# Minibinder mutations at a charged surface of a YjbQ family protein

The chosen site on this YjbQ family protein posed a mixed chemical problem. Arginines and carboxylates lay close to loops bearing alanine, proline and tryptophan, so a partner had to accommodate both charges while covering nonpolar surface. The starting design was a 63-residue minibinder that met the site mainly through two helices.

Target sequence: MRQQSHILLVRSSGQGLYECTDEVRRWVRATGIREGLLTLFVQHTSASLLIQENADPDVRSDLEDFFARLVPESGIAFRHRSEGPDDMPAHIRGALTQTQLSLPVTSGAPALGTWQGIFLFEHRRAPNERRIVLHLIGA

Starting binder sequence: SMTRKELLKLLANDERKLAAFQEIKAKYEALGSGGEDKIRAAKERIRSYKSLIAETKRELAAV

This is the structural model for those sequences.
């Protein structure tokens, strides 16, 4: 039984979904671990993780639009206001989504279906660099 | 390191995914206008799977 960890850095240019499937697949392959459990953990409170369709970019656009309407940046009075108008909405969107993903690894790759991609969901408007911990345990 | 059997399975899976995205690209191309972003997204996925497939084929040649 082996273990390896890595910090994946993902640059975002504002709110939205940023696919990192290929980077994760390449890292998993580089470990030489063929069968195991992969954990992804985003080390931020204003970004999150999703497994989502990567075939039609309209799915990503529709998700982005939906969350913008669900958690608007104006018209709601928040007590936490010191970090700007997009900060508390980003925390709420993060709370409604996933900080962590667990993926089986088989044959040296994450066991993703044909249409599944791994996405960072950026909730802040400013460009950012986000840290995702990858941890793989297996043989 | 992966066995020949494991590499062949990975190759088959990635080739299946490549074909699926080639079909998606063709679908949007057949619609004519309005699909440019979808075609671009499909081309990126196709390029990515072609790269992964080429890497797996090189590993197969070494085992």
């Amino acid at each position: 039984m082996r273990q390896q960890s890595h910090i994946l850095l993902v640059r975002s240019s504002g709110q939205g979904l940023y696919e990192c499937t290929d980077e994760v697949r390449r890292w998993v392959r580089a470990t030489g671990i063929r069968e195991g459990l992969l954990t992804l953990f985003v080390q931020h409170t204003s970004a999150s993780l999703l497994i989502q369709e990567n075939a039609d970019p309209d799915v990503r656009s529709d998700l982005e639009d939906f969350f913008a309407r669900l958690v608007p940046e104006s018209g709601i009075a928040f007590r936490h206001r010191s970090e700007g108008p997009d900060d508390m909405p980003a925390h709420i969107r993060g709370a409604l989504t996933q900080t962590q993903l667990s993926l089986p690894v088989t044959s040296g790759a994450p066991a993703l279906g044909t249409w599944q991609g791994i996405f960072l969901f950026e909730h802040r408007r400013a460009p950012n660099e986000r840290r995702i911990v990858l941890h793989l345990i297996g043989a | 390191s992966m066995t020949r059997k494991e590499l062949l399975k990975l190759l088959a899976n990635d080739e299946r995914k490549l074909a699926a995205f080639q079909e998606i690209k063709a679908k949007y191309e057949a619609l004519g206008s309005g699909g440019e972003d979808k075609i671009r997204a499909a081309k990126e996925r196709i390029r990515s799977y072609k790269s992964l497939i080429a890497e797996t084929k090189r590993e197969l040649a070494a085992v």

All structures were modeled, and every effect on binding is a prediction drawn from them rather than a measurement. Mutations refer to the binder, and each design was made from and compared with the current lead, initially the starting design.

## 1. Met2Lys

Met2, in the binder's N-terminal loop, packed against target Arg34 and Ser107. With lysine there, the design ranked far worse. No reliable binding pose emerged, possibly because a positive charge had been placed beside the arginine.

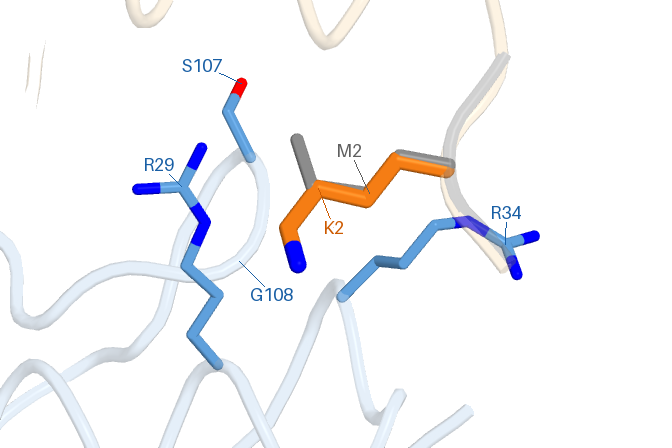
Met2Lys overlaid on the earlier pose near target Arg34 and Ser107, with the old side chain gray, the new one orange and target residues blue. Each close-up shows one of several predicted models, with close polar atoms joined by dashes; the text goes by what most predictions agree on, which may be fewer bonds.

## 2. Met2Gln/Tyr28Asn

Glutamine replaced the same methionine, and asparagine replaced Tyr28, which grazed target Asp56 from helix 1. Predicted affinity was much lower. The binder could not be placed confidently; both mutations removed nonpolar surface, but their effects were not separable.

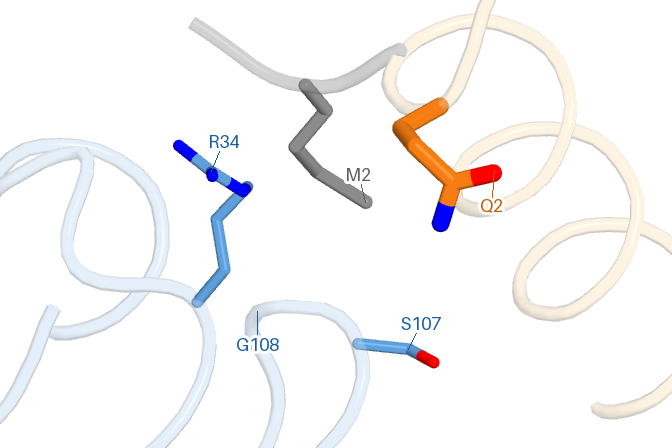
Met2Gln overlaid on the earlier pose near target Arg34, Ser107 and Gly108.

## 3. Glu59Lys

Glu59 in helix 2 formed a salt bridge with target Arg29. Reversing its charge was predicted to impair binding severely. The pose became uncertain, consistent with attraction turning into repulsion.

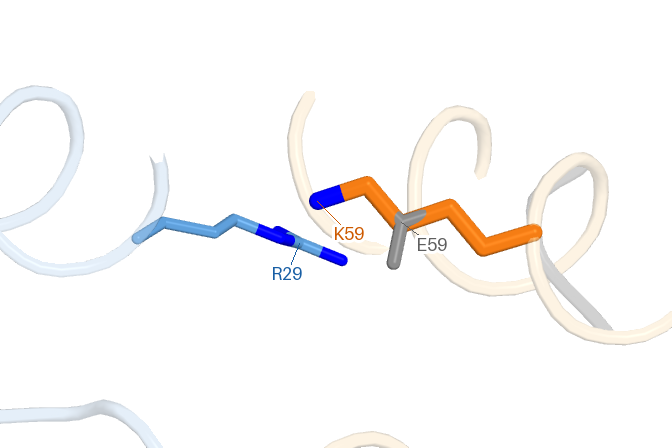
Glu59Lys overlaid on the earlier pose beside target Arg29.

## 4. Tyr49Phe

Tyr49 in helix 2 made only glancing contact with target Arg25. Removing its hydroxyl was predicted to be strongly deleterious. No dependable pose remained, an effect that so slight a contact did not explain.

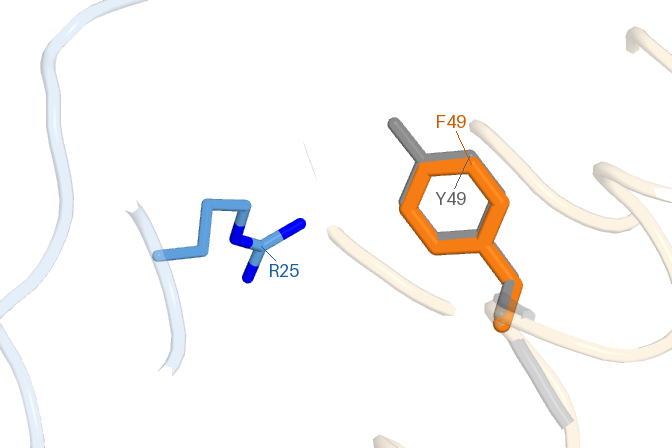
Tyr49Phe overlaid on the earlier pose beside target Arg25.

## 5. Phe21Leu

From helix 1, Phe21 rested on target Asn54, Ala55 and Trp115. The leucine variant ranked worse. Its placement was unresolved, and the smaller side chain may have covered this patch less well than an aromatic ring.

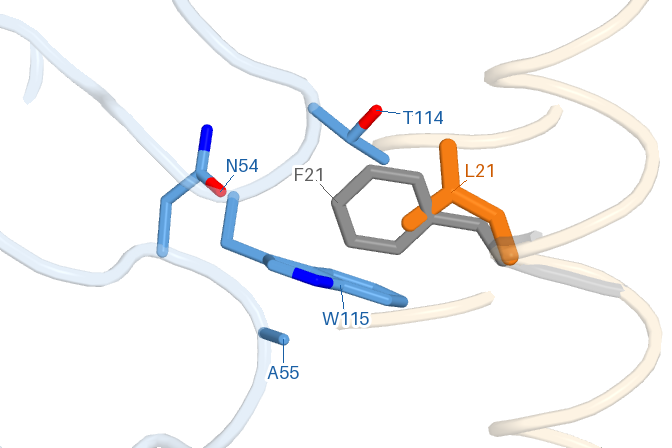
Phe21Leu overlaid on the earlier pose near target Asn54, Ala55 and Trp115.

## 6. Ala20Gln

Ala20, also in helix 1, lay against target Trp115. Glutamine gave a much lower predicted affinity. The model offered no trustworthy pose, perhaps because a long polar side chain fitted poorly so near the indole ring.

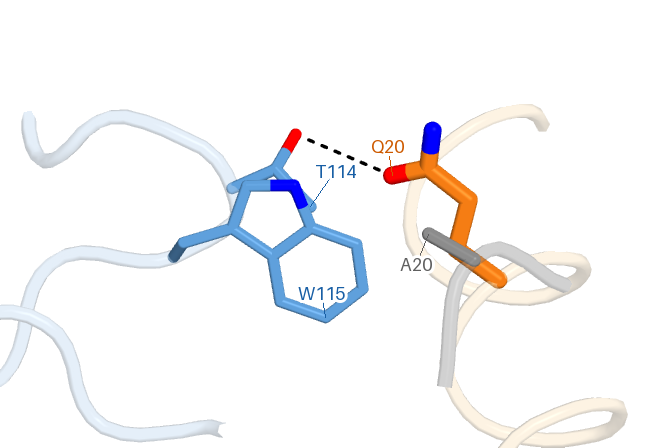
Ala20Gln with target Thr114 and Trp115.

## 7. Ile24Leu

Ile24 contacted target Trp115 from the next turn of helix 1. Its isomer leucine was predicted to improve binding, and this design became the current lead. Leu24 packed against target Ala55; elsewhere, binder Leu10 gained contact with target Arg29, and binder Phe21 lost contact with target Asn54. Moving the branch point outward may have improved the fit, and leucine generally suits helices better.

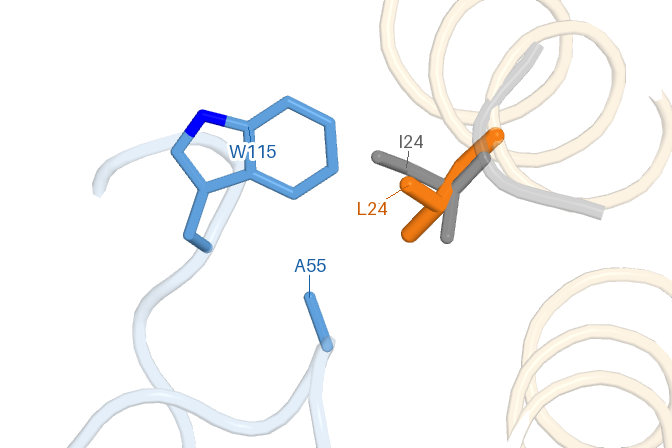
Ile24Leu with target Ala55 and Trp115.

## 8. Tyr28Glu

In the current lead, Tyr28 brushed target Ala55 and Asp56. Glutamate was predicted to be highly deleterious. The binding mode became uncertain, plausibly through repulsion from the aspartate or loss of the ring.

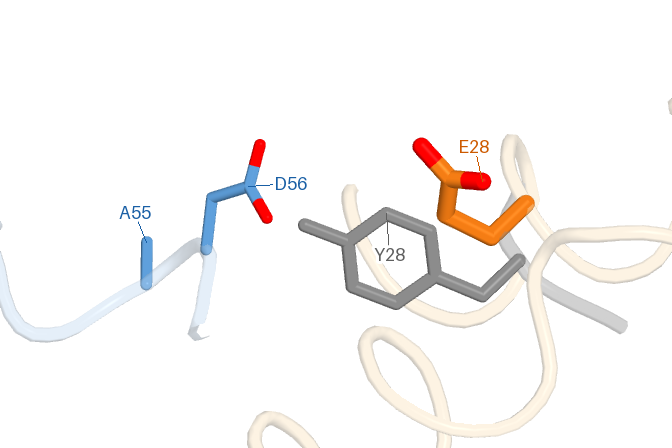
Tyr28Glu with target Ala55 and Asp56.

## 9. Ser48Asn

Ser48 in helix 2 hydrogen-bonded to target Asp22. The asparagine design ranked far worse. It lacked a credible pose, although asparagine can also donate hydrogen bonds, and the contacts left the cause unclear.

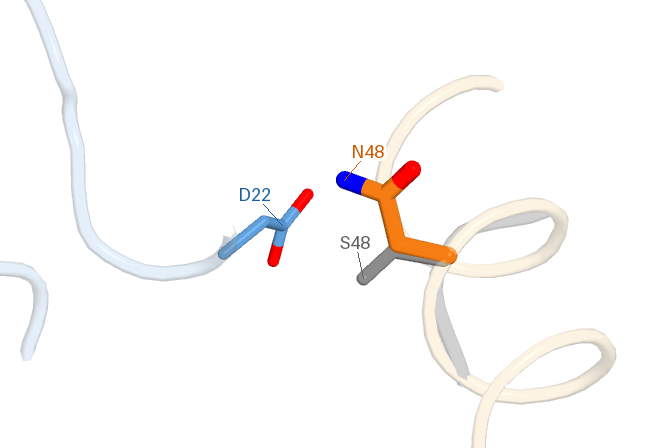
Ser48Asn overlaid on the earlier pose beside target Asp22.

## 10. Glu6Asp

Glu6 in helix 1 packed against target Arg34 and formed a salt bridge with it. Shortening it to aspartate gave higher predicted affinity, and the mutation was carried forward. Asp6 kept these interactions and also touched target Ser107, while binder Met2 lost contact with target Arg34. The shorter acid may have seated more snugly, despite lying near the like charge of target Glu35.

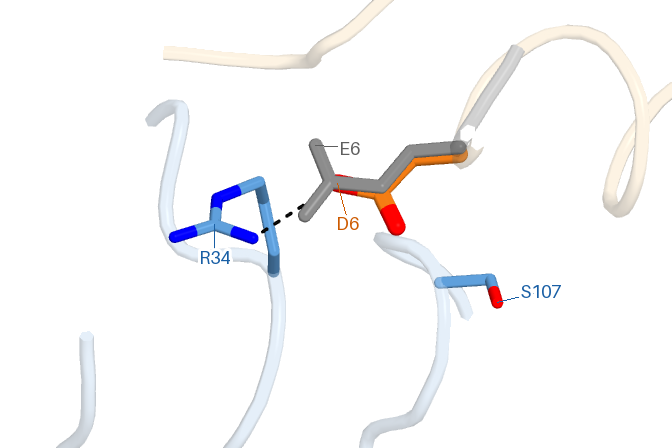
Glu6Asp with target Arg34 and Ser107.

## 11. Leu10Tyr/Ser48Ala

Leu10 in helix 1 lay against target Arg29, and Ser48 hydrogen-bonded to target Asp22. Together, these mutations were predicted to impair binding greatly. Tyr10 hydrogen-bonded to target Arg25 and packed against Arg25, Arg29, Gly108 and Ala109, whereas Ala48 scarcely reached the aspartate. Binder Leu52 lost its packing on target Arg25. The bulky ring may have disturbed its surroundings, but neither mutation was tested alone.

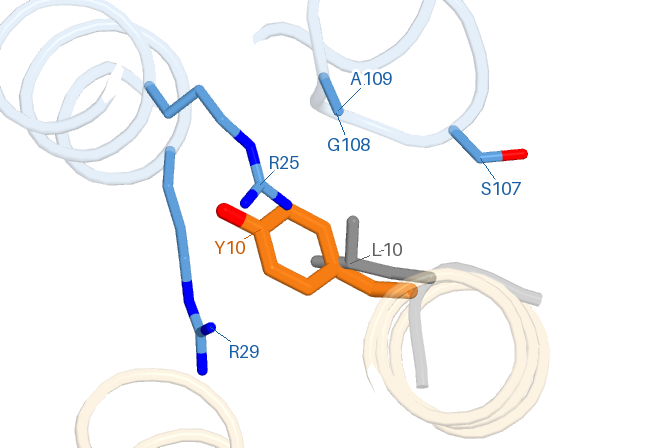
Leu10Tyr with target Arg25, Arg29, Gly108 and Ala109.

## 12. Ser48Met

Methionine replaced the serine that hydrogen-bonded to target Asp22. The change was predicted to be roughly neutral and was not retained. Met48 packed against that aspartate, binder Arg45 lost its salt bridge to it, and binder Met2 regained contact with target Arg34. New packing may have offset the polar losses, so the serine's hydrogen bond appeared replaceable.

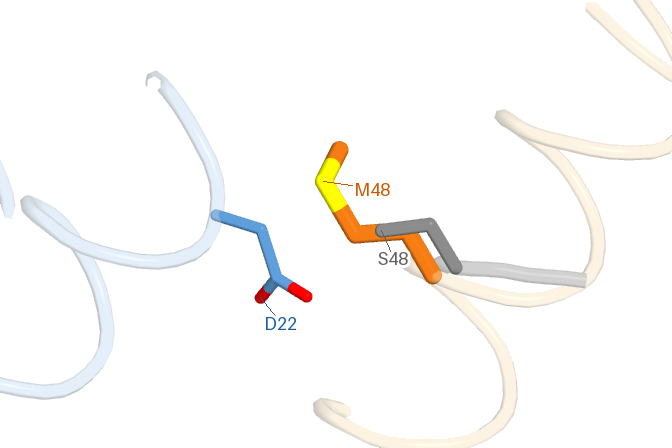
Ser48Met with target Asp22.

## 13. Leu52Tyr/Glu59Asp

In helix 2, Leu52 packed against target Arg25 and Arg26, while Glu59 paired with target Arg29. The double mutant ranked better and became the current lead. Tyr52 stayed against target Arg25 and added a hydrogen bond to Asp22, and Asp59 preserved the salt bridge. Binder Ser51 and Glu55 lost their polar links to target Arg26, while binder Phe21 gained contact with target Thr114. Tyrosine's combination of ring and hydroxyl plausibly suited this spot, although either mutation could have supplied the gain.

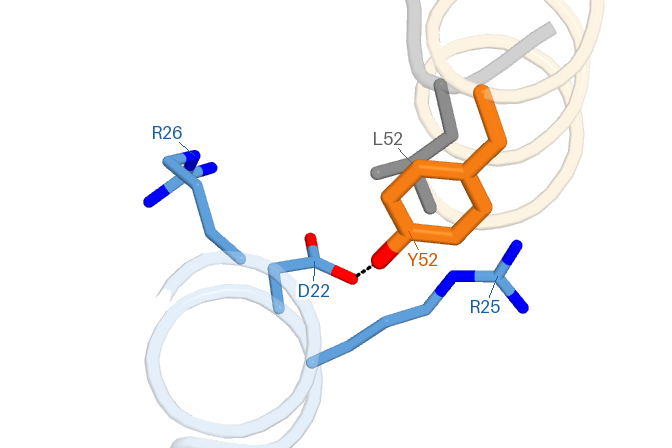
Leu52Tyr with target Asp22, Arg25 and Arg26.

## 14. Tyr52Lys

Tyr52 linked target Asp22 and Arg25 in the current lead. Predicted affinity was far lower with lysine. No convincing pose was found; losing the ring and placing a cation near the arginine probably outweighed any attraction to the aspartate.

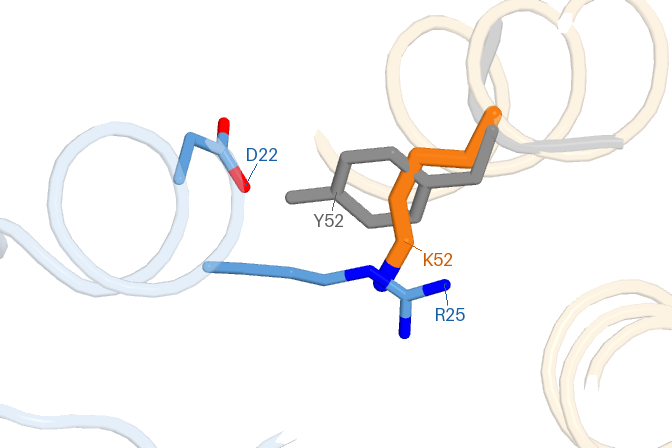
Tyr52Lys overlaid on the earlier pose near target Asp22 and Arg25.

## 15. Lys38Ile/Tyr52Lys

Lys38 in helix 2 formed salt bridges with target Asp56 and Asp58 and lay against Pro57. Its mutation to isoleucine was combined with Tyr52Lys, and the design ranked far worse. The pose was again unreliable. Isoleucine could not form salt bridges, but Tyr52Lys alone had a similar effect, leaving the cost of Lys38Ile unknown.

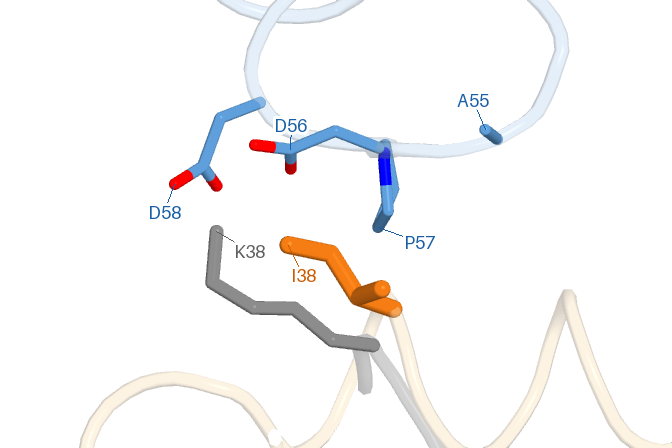
Lys38Ile overlaid on the earlier pose near target Asp56, Pro57 and Asp58.

## 16. Met2Glu/Asp14Leu

Met2 now rested on target Ser107 and Gly108, and Asp14 in helix 1 formed a salt bridge with target Arg25. This pair of mutations was predicted to be strongly deleterious. The binder shifted: Glu2 had no persistent target contact, and Leu14 only grazed target Ser82 and Glu83. Hydrogen bonds from binder Tyr52 to target Asp22 and binder Thr56 to target Arg29 disappeared. Either mutation may have removed an anchor.

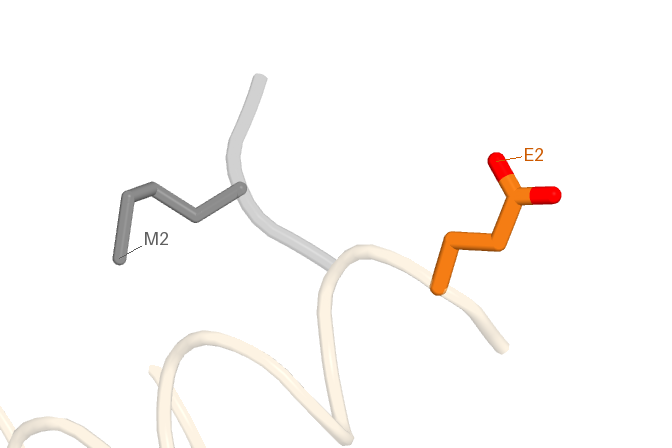
Met2Glu, with the old binder overlaid on the new pose and no target residue near enough to draw.

## 17. Phe21Lys/Tyr52Ser

Phe21 covered target Ala55, Thr114 and Trp115, while Tyr52 engaged target Asp22 and Arg25. Replacing both rings gave much lower predicted affinity. Lys21 hydrogen-bonded to target Asn54 and the Thr114 backbone and still touched Trp115, but Ser52 hardly reached target Arg25 and Arg29. The new polar contacts apparently did not compensate for the combined loss of aromatic packing.

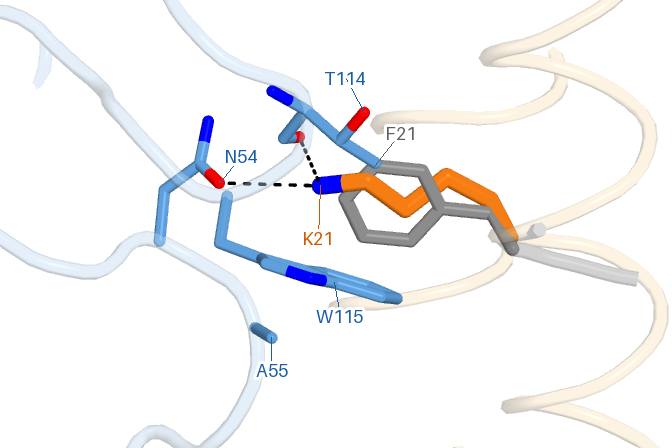
Phe21Lys with target Asn54, Ala55, Thr114 and Trp115.

## 18. Asp37Glu

Asp37 in helix 2 made marginal contact with target Pro57. The glutamate design ranked about the same, so the current lead stood. The longer side chain packed against the proline, but this contact apparently added little.

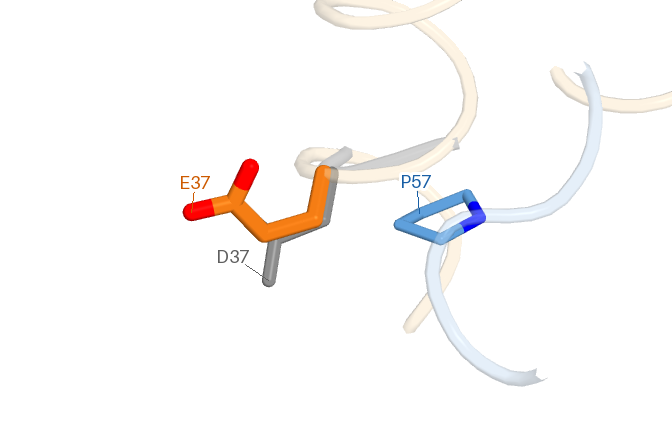
Asp37Glu with target Pro57.

## What the predictions favored at this site

Design 13, carrying Glu6Asp/Ile24Leu/Leu52Tyr/Glu59Asp, was the best overall. It ranked far better than the starting design, and its interface was modeled with confidence.

Final binder sequence: SMTRKDLLKLLANDERKLAAFQELKAKYEALGSGGEDKIRAAKERIRSYKSYIAETKRDLAAV

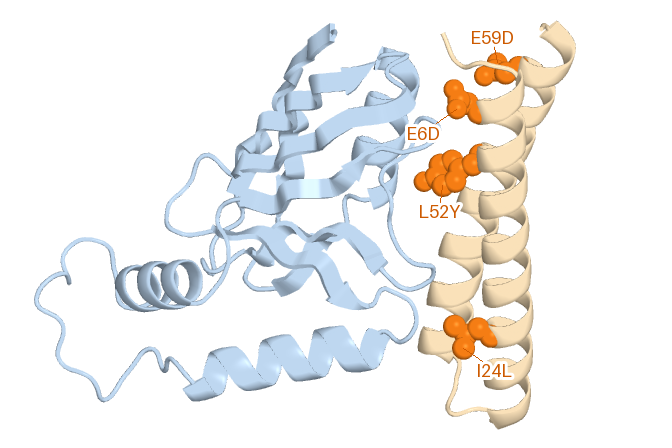
The final complex, with the target pale blue, the binder pale orange and side chains differing from the start as orange spheres.

The predictions favored nonpolar residues from helix 1 over target Ala55 and Trp115: a small alanine at binder position 20, phenylalanine at 21 and leucine at 24. Target Arg34, Arg25 and Arg29 were met by acids at binder positions 6, 14 and 59, respectively. Conversely, binder Lys38 faced target Asp56 and Asp58, and binder Arg45 faced target Glu19 and Asp22, although neither basic residue was mutated alone. Tyrosine at binder position 52 served both target Asp22 and Arg25, while position 48 accepted serine or methionine but not asparagine.

The models argued against placing lysine near target arginines, enlarging binder Ala20 to glutamine, or giving up the ring of binder Phe21. They also favored keeping binder Met2, Tyr28 and Tyr49, even though the tyrosines made little target contact. Extra contacts did not guarantee a better rank; the retained mutations all preserved charge and largely kept existing packing.